# An antibody Fv against a bacteriocin immunity protein, change by change

Our target was a bacterial protein, the bacteriocin immunity protein.

Target sequence: MTVITKKDEKIAAAAAALGENFSPDEFVEKFKELHPKDWEKIERSFRKHERDTKPGKSHPMPEPSQYIKNALHVWAGKRK

Starting Fv, with heavy chain (HC) and light chain (LC) each numbered sequentially: VH: QVQLVQSGAEVKKPGASVKVSCKASGYTFTSYSFNWVRQAPRQGLEWMGMIDLSRDTTRYAQKFKDRVTMTRDTSTSTVYMELSSLRSEDTAVYYCARLDYILSDARLKAYWGQGTLVTVSS VL: DIVMTQTPLSLSVTPGQPASISCRSSESLVSSNGINDLYWYLHKPGQPPQLLIYLASSRASGVPDRFSGSGSGTDFTLKISRVEAEDVGVYYCMQERHGLQTFGGGTKVEIK

A model of the two together, with the target as the first chain:
Amino acid sequence: MTVITKKDEKIAAAAAALGENFSPDEFVEKFKELHPKDWEKIERSFRKHERDTKPGKSHPMPEPSQYIKNALHVWAGKRK
Amino acid sequence: QVQLVQSGAEVKKPGASVKVSCKASGYTFTSYSFNWVRQAPRQGLEWMGMIDLSRDTTRYAQKFKDRVTMTRDTSTSTVYMELSSLRSEDTAVYYCARLDYILSDARLKAYWGQGTLVTVSS
Amino acid sequence: DIVMTQTPLSLSVTPGQPASISCRSSESLVSSNGINDLYWYLHKPGQPPQLLIYLASSRASGVPDRFSGSGSGTDFTLKISRVEAEDVGVYYCMQERHGLQTFGGGTKVEIK
Repeated sequence: MTVITKKDEKIAAAAAALGENFSPDEFVEKFKELHPKDWEKIERSFRKHERDTKPGKSHPMPEPSQYIKNALHVWAGKRK
Repeated sequence: QVQLVQSGAEVKKPGASVKVSCKASGYTFTSYSFNWVRQAPRQGLEWMGMIDLSRDTTRYAQKFKDRVTMTRDTSTSTVYMELSSLRSEDTAVYYCARLDYILSDARLKAYWGQGTLVTVSS
Repeated sequence: DIVMTQTPLSLSVTPGQPASISCRSSESLVSSNGINDLYWYLHKPGQPPQLLIYLASSRASGVPDRFSGSGSGTDFTLKISRVEAEDVGVYYCMQERHGLQTFGGGTKVEIK
């Protein structure tokens, strides 16, 4: 299920707050600043996947920073 | 304008080490990830690893894990890739790269250094 | 490591004609948020590589719309609707599943 409610809106707000060209890593830090509760949810979801996954197996949840970078990439691609 | 400027070509003997630098021009940014990719003669592109400056972490391809070290000097906006125990098959052009979001285009763009030729010969 | 297999190994194309390049991964590249961690690069001789497509289907900044990417899971395709002389080079797919990257073997595109 969706970890971030209103994901596109929150991604757009972080991009707008940076206001110029930026790195994906700068974006992750801005997202954490603007949406700390969503960041905590992402971290908890990641840790749950880690706990629920047997040793030697993988799970589909990216690391939290990569989760946000992926969201930025998708959002950027939608805008063409 | 973003530029990644790499150090000059190097000639090394087998068993030596090489340290390639990649300097980001302009003022210092606090959070970047830099990837290192190489291409040996008549070969494809090969990812070596990355350094995440925001988290001060690195990830290395399994092939290079025991021989590569990636570091940074924030005061000079420079990242480094050091490859040890060089062999002739390490002869390659080494590239650094980073990814930016381009606000005016609402799209991502990769920026690459010019490449650094490292020749390993007896 | 995830293995990326490209076909064909080379293409010889008449200018103005389409080209299609396939890439297959040994594991699914779909993340929990529905995103395929697949990228396409073009490497022209004497130049650094350049990013064409990110996340399977999104064009990078400055890339002409004659380039399109598609596919999901393990099978991906790069299409060039009308090949131009400037499109000559070696095309690589690349995966970034789990924060580690691997490139395909490359597809050389030449003008006939």

Every structure and binding outcome here was estimated by computation, and none was measured.

## LC D37->N

LC D37->N, in the binder's CDR-L1, left predicted binding about where it was. The aspartate had no steady contact with the target, and the asparagine only grazed target Q66 and N70. Charge apparently mattered little here, and the starting design remained the parent sequence.

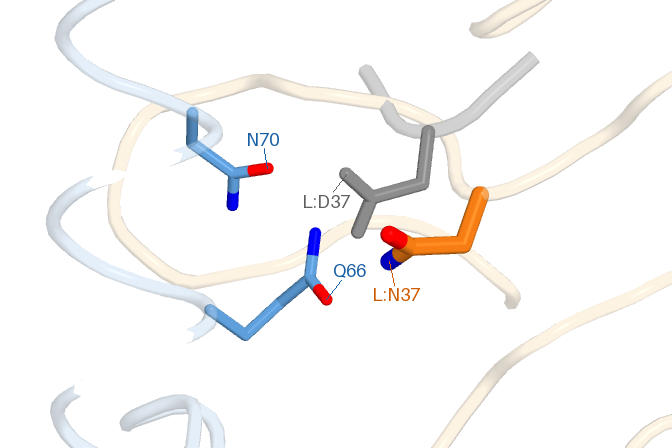
LC D37->N beside target Q66 and N70, with the old side chain gray, the new one orange and target residues blue. Only one of the repeated predictions is pictured each time, with dashes for its possible hydrogen bonds; the text follows the consensus of the predictions, so the two can differ.

## HC Y101->H

With HC Y101->H swapped in, the Fv ended up a weaker predicted binder. This CDR-H3 tyrosine had rested against target F22, L72 and A76, with a backbone hydrogen bond to F22. Histidine could not be placed reliably, but a smaller, more polar ring plausibly suited that hydrophobic patch less well. Tyrosine stayed.

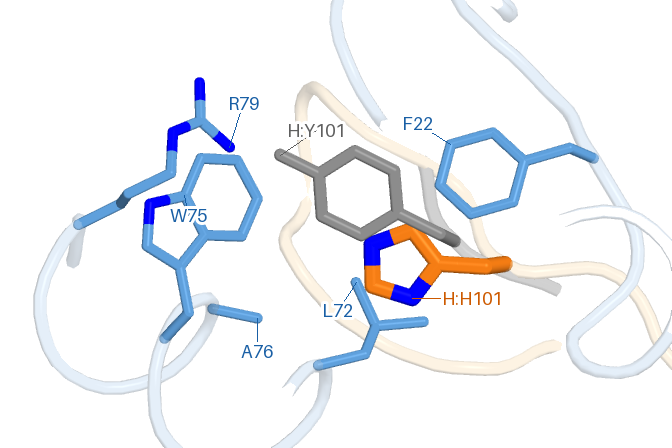
HC Y101->H with target F22, L72, W75, A76 and R79.

## HC D100->N

When HC D100->N was introduced, the modelled complex was tighter. In CDR-H3, the aspartate had only brushed target F22 and P24, whereas asparagine hydrogen-bonded to target N21 and packed against N21 and F22. A neutral side chain is generally easier to bury than a charged one, which may have helped. This became the parent sequence.

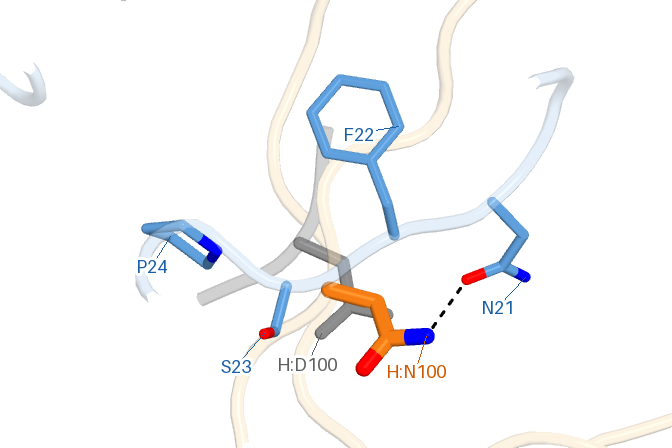
HC D100->N with target N21, F22, S23 and P24.

## HC Y101->F + HC Y111->H + LC S32->Y

For the HC Y101->F + HC Y111->H + LC S32->Y variant, predicted affinity improved. HC F101 preserved the tyrosine's contacts, while HC position 111 lost a faint touch on target N21. In CDR-L1, the serine had contacted target P60 alone, but the larger LC Y32 spread across target M1, P60, P62 and Y67.

Elsewhere, HC L108 met target H73, HC N100 lost its packing, and HC L103 lost a hydrogen bond to target R79. Aromatic packing against prolines offered an attractive explanation, although no change was tested alone. All three were carried forward.

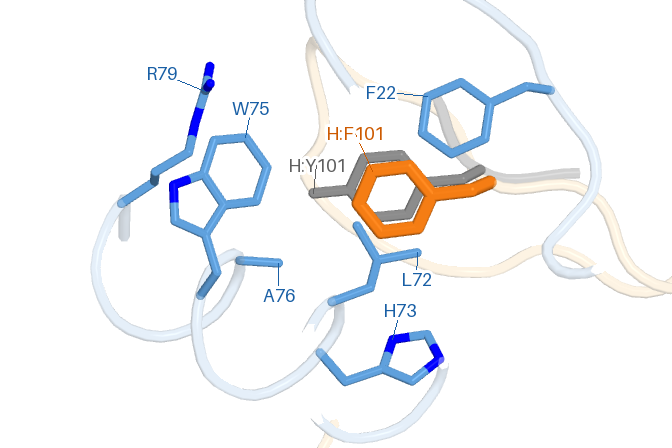
HC Y101->F with target residues including F22, L72, W75 and A76.

## HC F101->L

HC F101->L, in CDR-H3, greatly weakened predicted binding. Leucine kept the backbone bond and still touched target F22 and L72, but no longer reached A76. HC L103 also lost contact with target G19, and HC R107 its packing with target K80. Hydrophobicity alone seemed insufficient without the broad ring, so phenylalanine stayed.

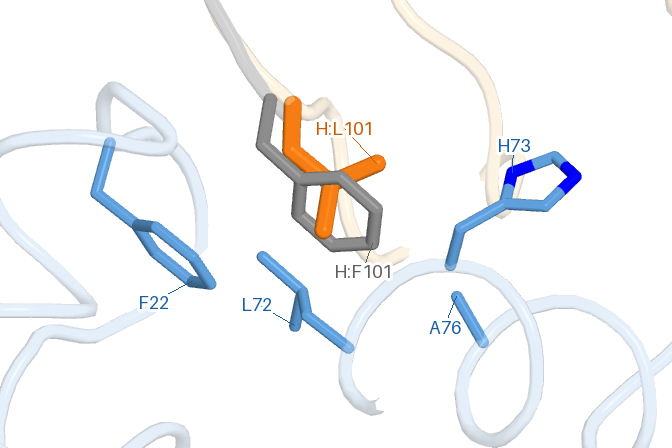
HC F101->L with target F22, L72, H73 and A76.

## HC S33->R + HC L103->T + LC N33->F

Swapping in HC S33->R + HC L103->T + LC N33->F gave a far weaker predicted binder. In the parent sequence, HC S33 hydrogen-bonded to target D25, HC L103 lay against target A15, G19, E20 and W75, and LC N33 hardly reached target K7. The variant had no dependable binding geometry, so crowding by arginine and lost leucine packing were only possible explanations. It was dropped.

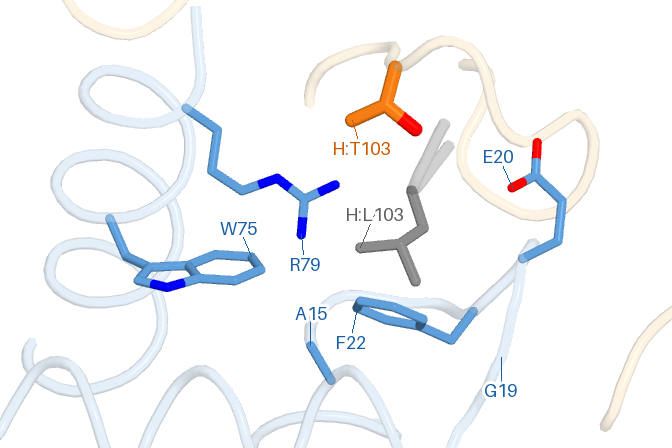
HC L103->T, overlaid on the parent sequence's pose, with target residues including A15, G19, E20 and W75.

## HC S104->K

Once HC S104->K was introduced, the computed complex was weaker. This CDR-H3 serine had held target E20 through backbone and side-chain hydrogen bonds. You might have expected a salt bridge from lysine, yet it scarcely met that glutamate, and HC L103 lost target G19. The site seemed to need a short hydrogen-bonding group, and serine was retained.

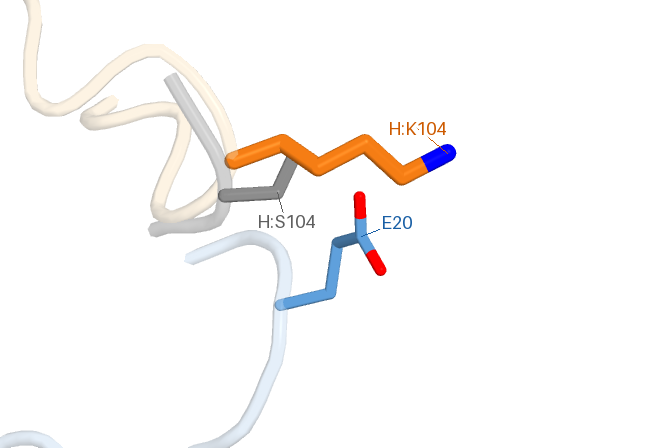
HC S104->K with target E20.

## HC N100->V

For HC N100->V, predicted affinity held steady. Valine gave up the hydrogen bond to target N21 and only skimmed N21, F22 and P24. That suggested the earlier gain at this position owed more to removing aspartate's charge than to adding the bond. The parent sequence kept asparagine.

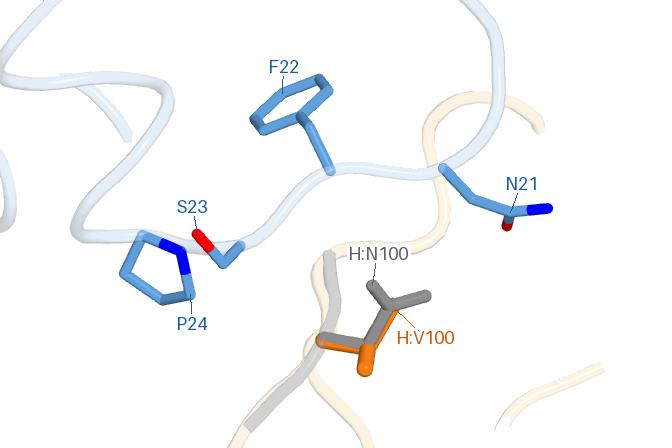
HC N100->V with target N21, F22, S23 and P24.

## HC R107->E

HC R107->E, a charge reversal in CDR-H3, sharply weakened predicted binding. Arginine had packed against target K80 despite their shared positive charge, so glutamate looked complementary on paper. However, the variant could not be positioned with confidence, and the contacts did not explain so large a loss. Arginine stayed.

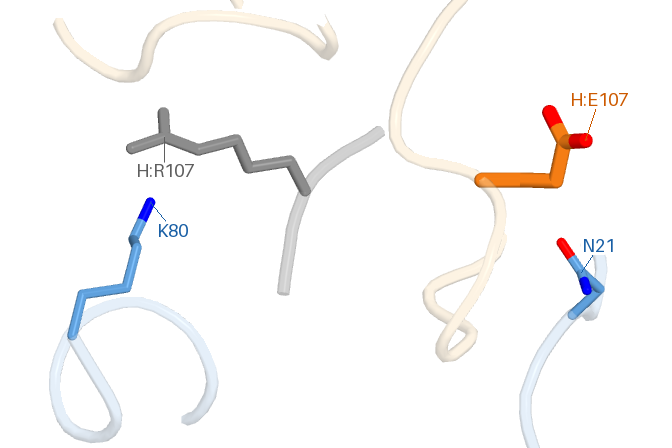
HC R107->E, overlaid on the parent sequence's pose, with target N21 and K80.

## HC D52->S + HC S54->N + HC F101->Y

With HC D52->S + HC S54->N + HC F101->Y in place, the Fv came out a weaker predicted binder. In CDR-H2, serine removed a negative charge near target D25, and asparagine gained a hydrogen bond to target E29. Tyrosine kept the ring's main contacts.

Elsewhere, HC L103 gained a bond to target R79 and LC I35 met target H73, while HC A106 and HC L108 lost target A76 and H73, respectively. This mixed picture singled out no cause, and none of the changes was kept.

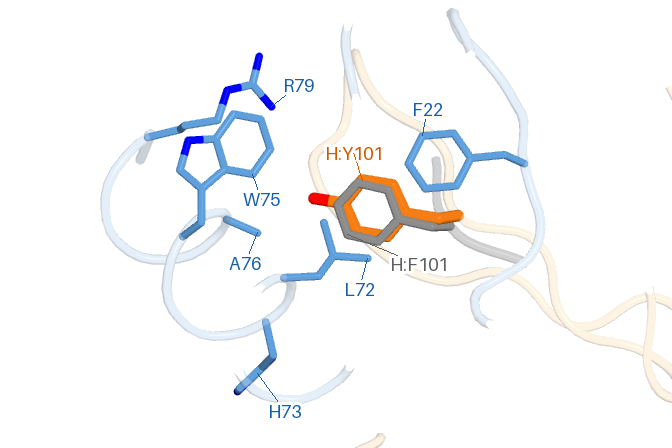
HC F101->Y with target residues including F22, L72, W75 and A76.

## HC S33->K + HC L103->P + LC Y32->R

When HC S33->K + HC L103->P + LC Y32->R went in, the modelled complex was far weaker. No reliable arrangement emerged, leaving us to reason from the old contacts. Lysine may have disrupted the bond to target D25, and arginine the packing around target P62. Proline, which lacks an amide hydrogen and restricts the loop, may have disturbed the backbone pairing with target E20. The parent sequence stood.

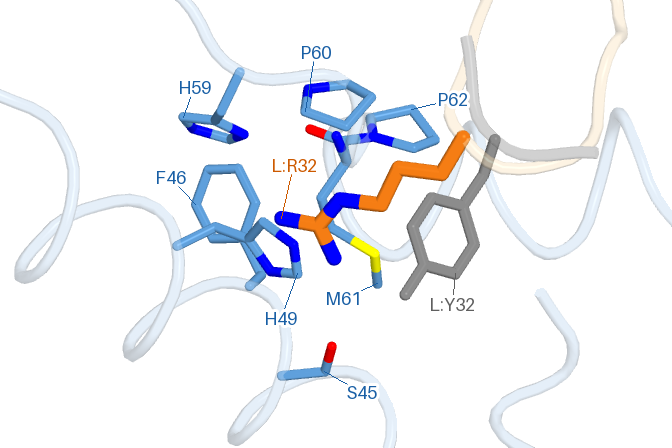
LC Y32->R, overlaid on the parent sequence's pose, with target residues including H59, P60, M61 and P62.

## HC S104->V

For the HC S104->V variant, computed affinity declined steeply. As with lysine, the hydrogen bonds to target E20 disappeared and HC L103 lost target G19. Valine has no hydroxyl, and its branching may also have distorted the loop, though the contacts did not show why it fared worse than lysine. Serine stayed again.

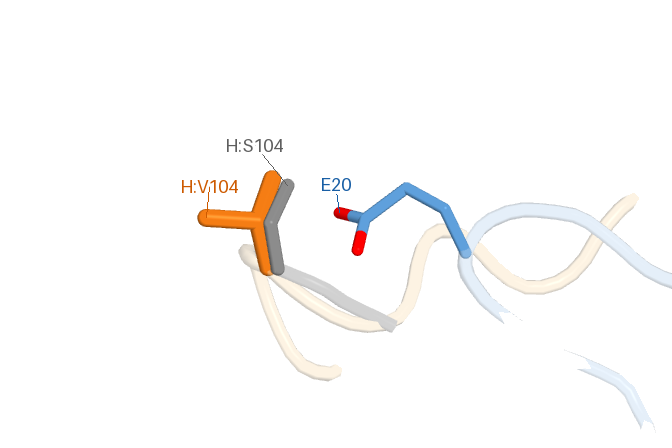
HC S104->V with target E20.

## HC S33->R + HC F101->M + LC Y32->R

HC S33->R + HC F101->M + LC Y32->R, spanning both chains, greatly weakened predicted binding. HC R33 lost the hydrogen bonds to target D25 and sat near the similarly charged target K69. HC M101, like leucine before it, missed target A76. LC R32 retained only target P62 from the tyrosine's broad footprint. Any of these losses could have outweighed the packing gained elsewhere on target F22 and E26, and the variant was set aside.

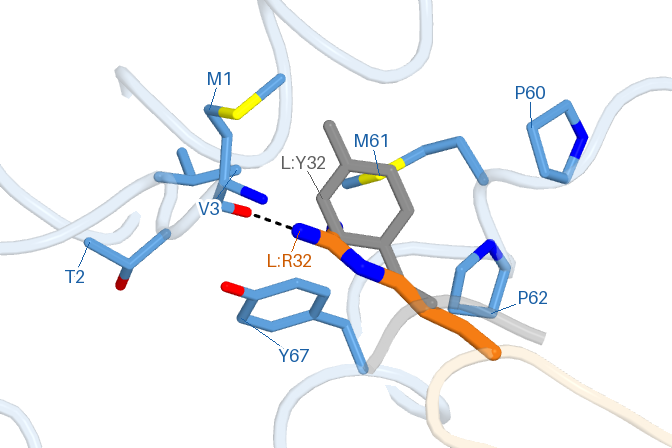
LC Y32->R with target residues including M1, P60, P62 and Y67.

## HC D52->K + HC H111->Y

Swapping in HC D52->K + HC H111->Y produced a stronger predicted binder. Lysine removed the negative charge beside target D25, although it brought a positive one near target K69. The restored HC Y111 hydrogen-bonded to target N21, where histidine had made no lasting contact.

HC Y27 also gained packing on target E26 and HC N100 on target F22, while HC L108 lost target H73. Relief of acidic repulsion, the new bond or both could have contributed. The pair entered the parent sequence together.

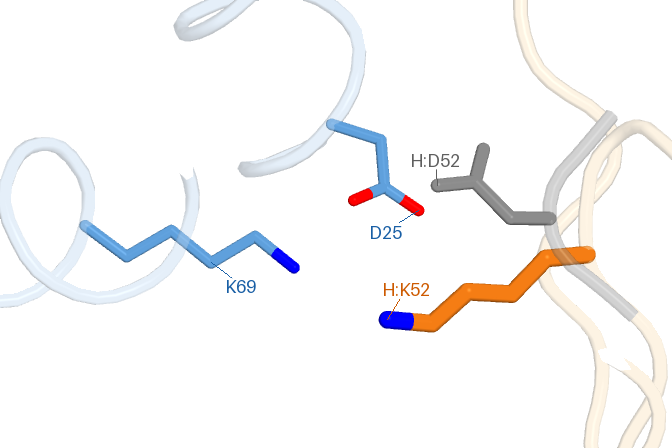
HC D52->K with target D25 and K69.

## HC R98->K + HC F101->R + LC Y54->K

When HC R98->K + HC F101->R + LC Y54->K was introduced, the predicted complex was far weaker. HC R98 had lightly touched target S23 and E26, and the framework residue LC Y54 had just reached target H73. HC F101, by contrast, had nestled among target F22, L72, W75 and A76. Putting a charge there seemed the likeliest problem, but the changes came together and yielded no trustworthy pose. None was kept.

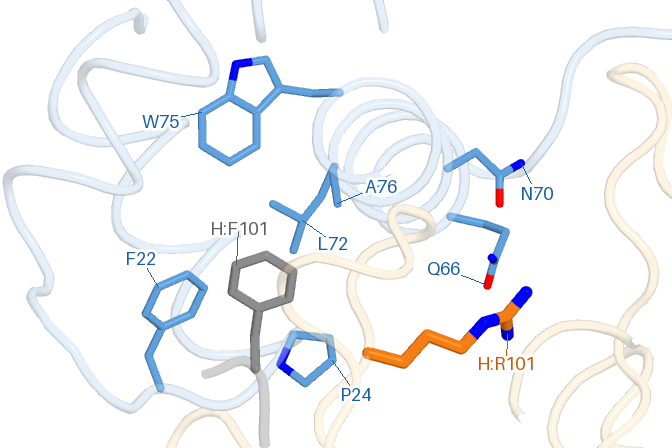
HC F101->R, overlaid on the parent sequence's pose, with target residues including F22, L72, W75 and A76.

## HC D52->K + HC D100->N + HC Y101->F + LC S32->Y, taken together

The best design overall carried these net changes and was predicted to bind far better than the start, with a confidently modelled interface.

Final sequence: VH: QVQLVQSGAEVKKPGASVKVSCKASGYTFTSYSFNWVRQAPRQGLEWMGMIKLSRDTTRYAQKFKDRVTMTRDTSTSTVYMELSSLRSEDTAVYYCARLNFILSDARLKAYWGQGTLVTVSS VL: DIVMTQTPLSLSVTPGQPASISCRSSESLVSYNGINDLYWYLHKPGQPPQLLIYLASSRASGVPDRFSGSGSGTDFTLKISRVEAEDVGVYYCMQERHGLQTFGGGTKVEIK

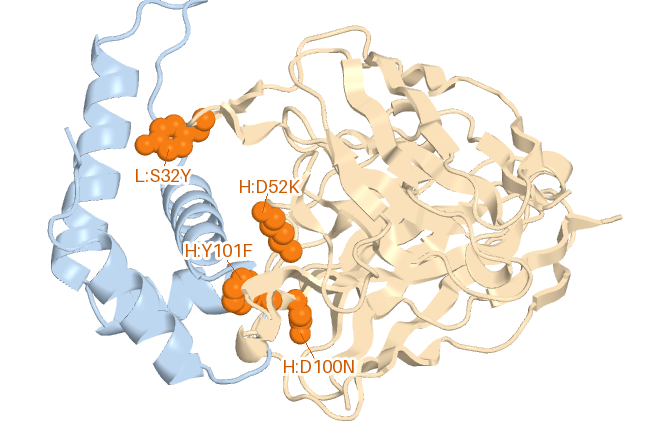
The whole final complex, with the target pale blue, the binder pale orange and side chains that differ from the start as orange spheres.

So what did this target want? The predictions favored an interface centered on CDR-H3. That meant a six-membered aromatic ring at HC 101 against target F22, L72, W75 and A76, and a small hydrogen-bonding serine at HC 104 for target E20. HC 100 did best when neutral, whether asparagine or valine.

Other preferences rested on combined changes and were less certain: leucine at HC 103 against target A15 and W75, serine at HC 33 for target D25, tyrosine at LC 32 over target P62 and Y67, and lysine at HC 52 together with tyrosine at HC 111.

The predictions disfavored aliphatic or strongly polar replacements at HC 101, lysine or valine at HC 104, and combinations placing long basic side chains at HC 33 or LC 32. They also cautioned against pairing charges by proximity alone, since both lysine near target E20 and glutamate at HC 107 near target K80 lowered predicted affinity.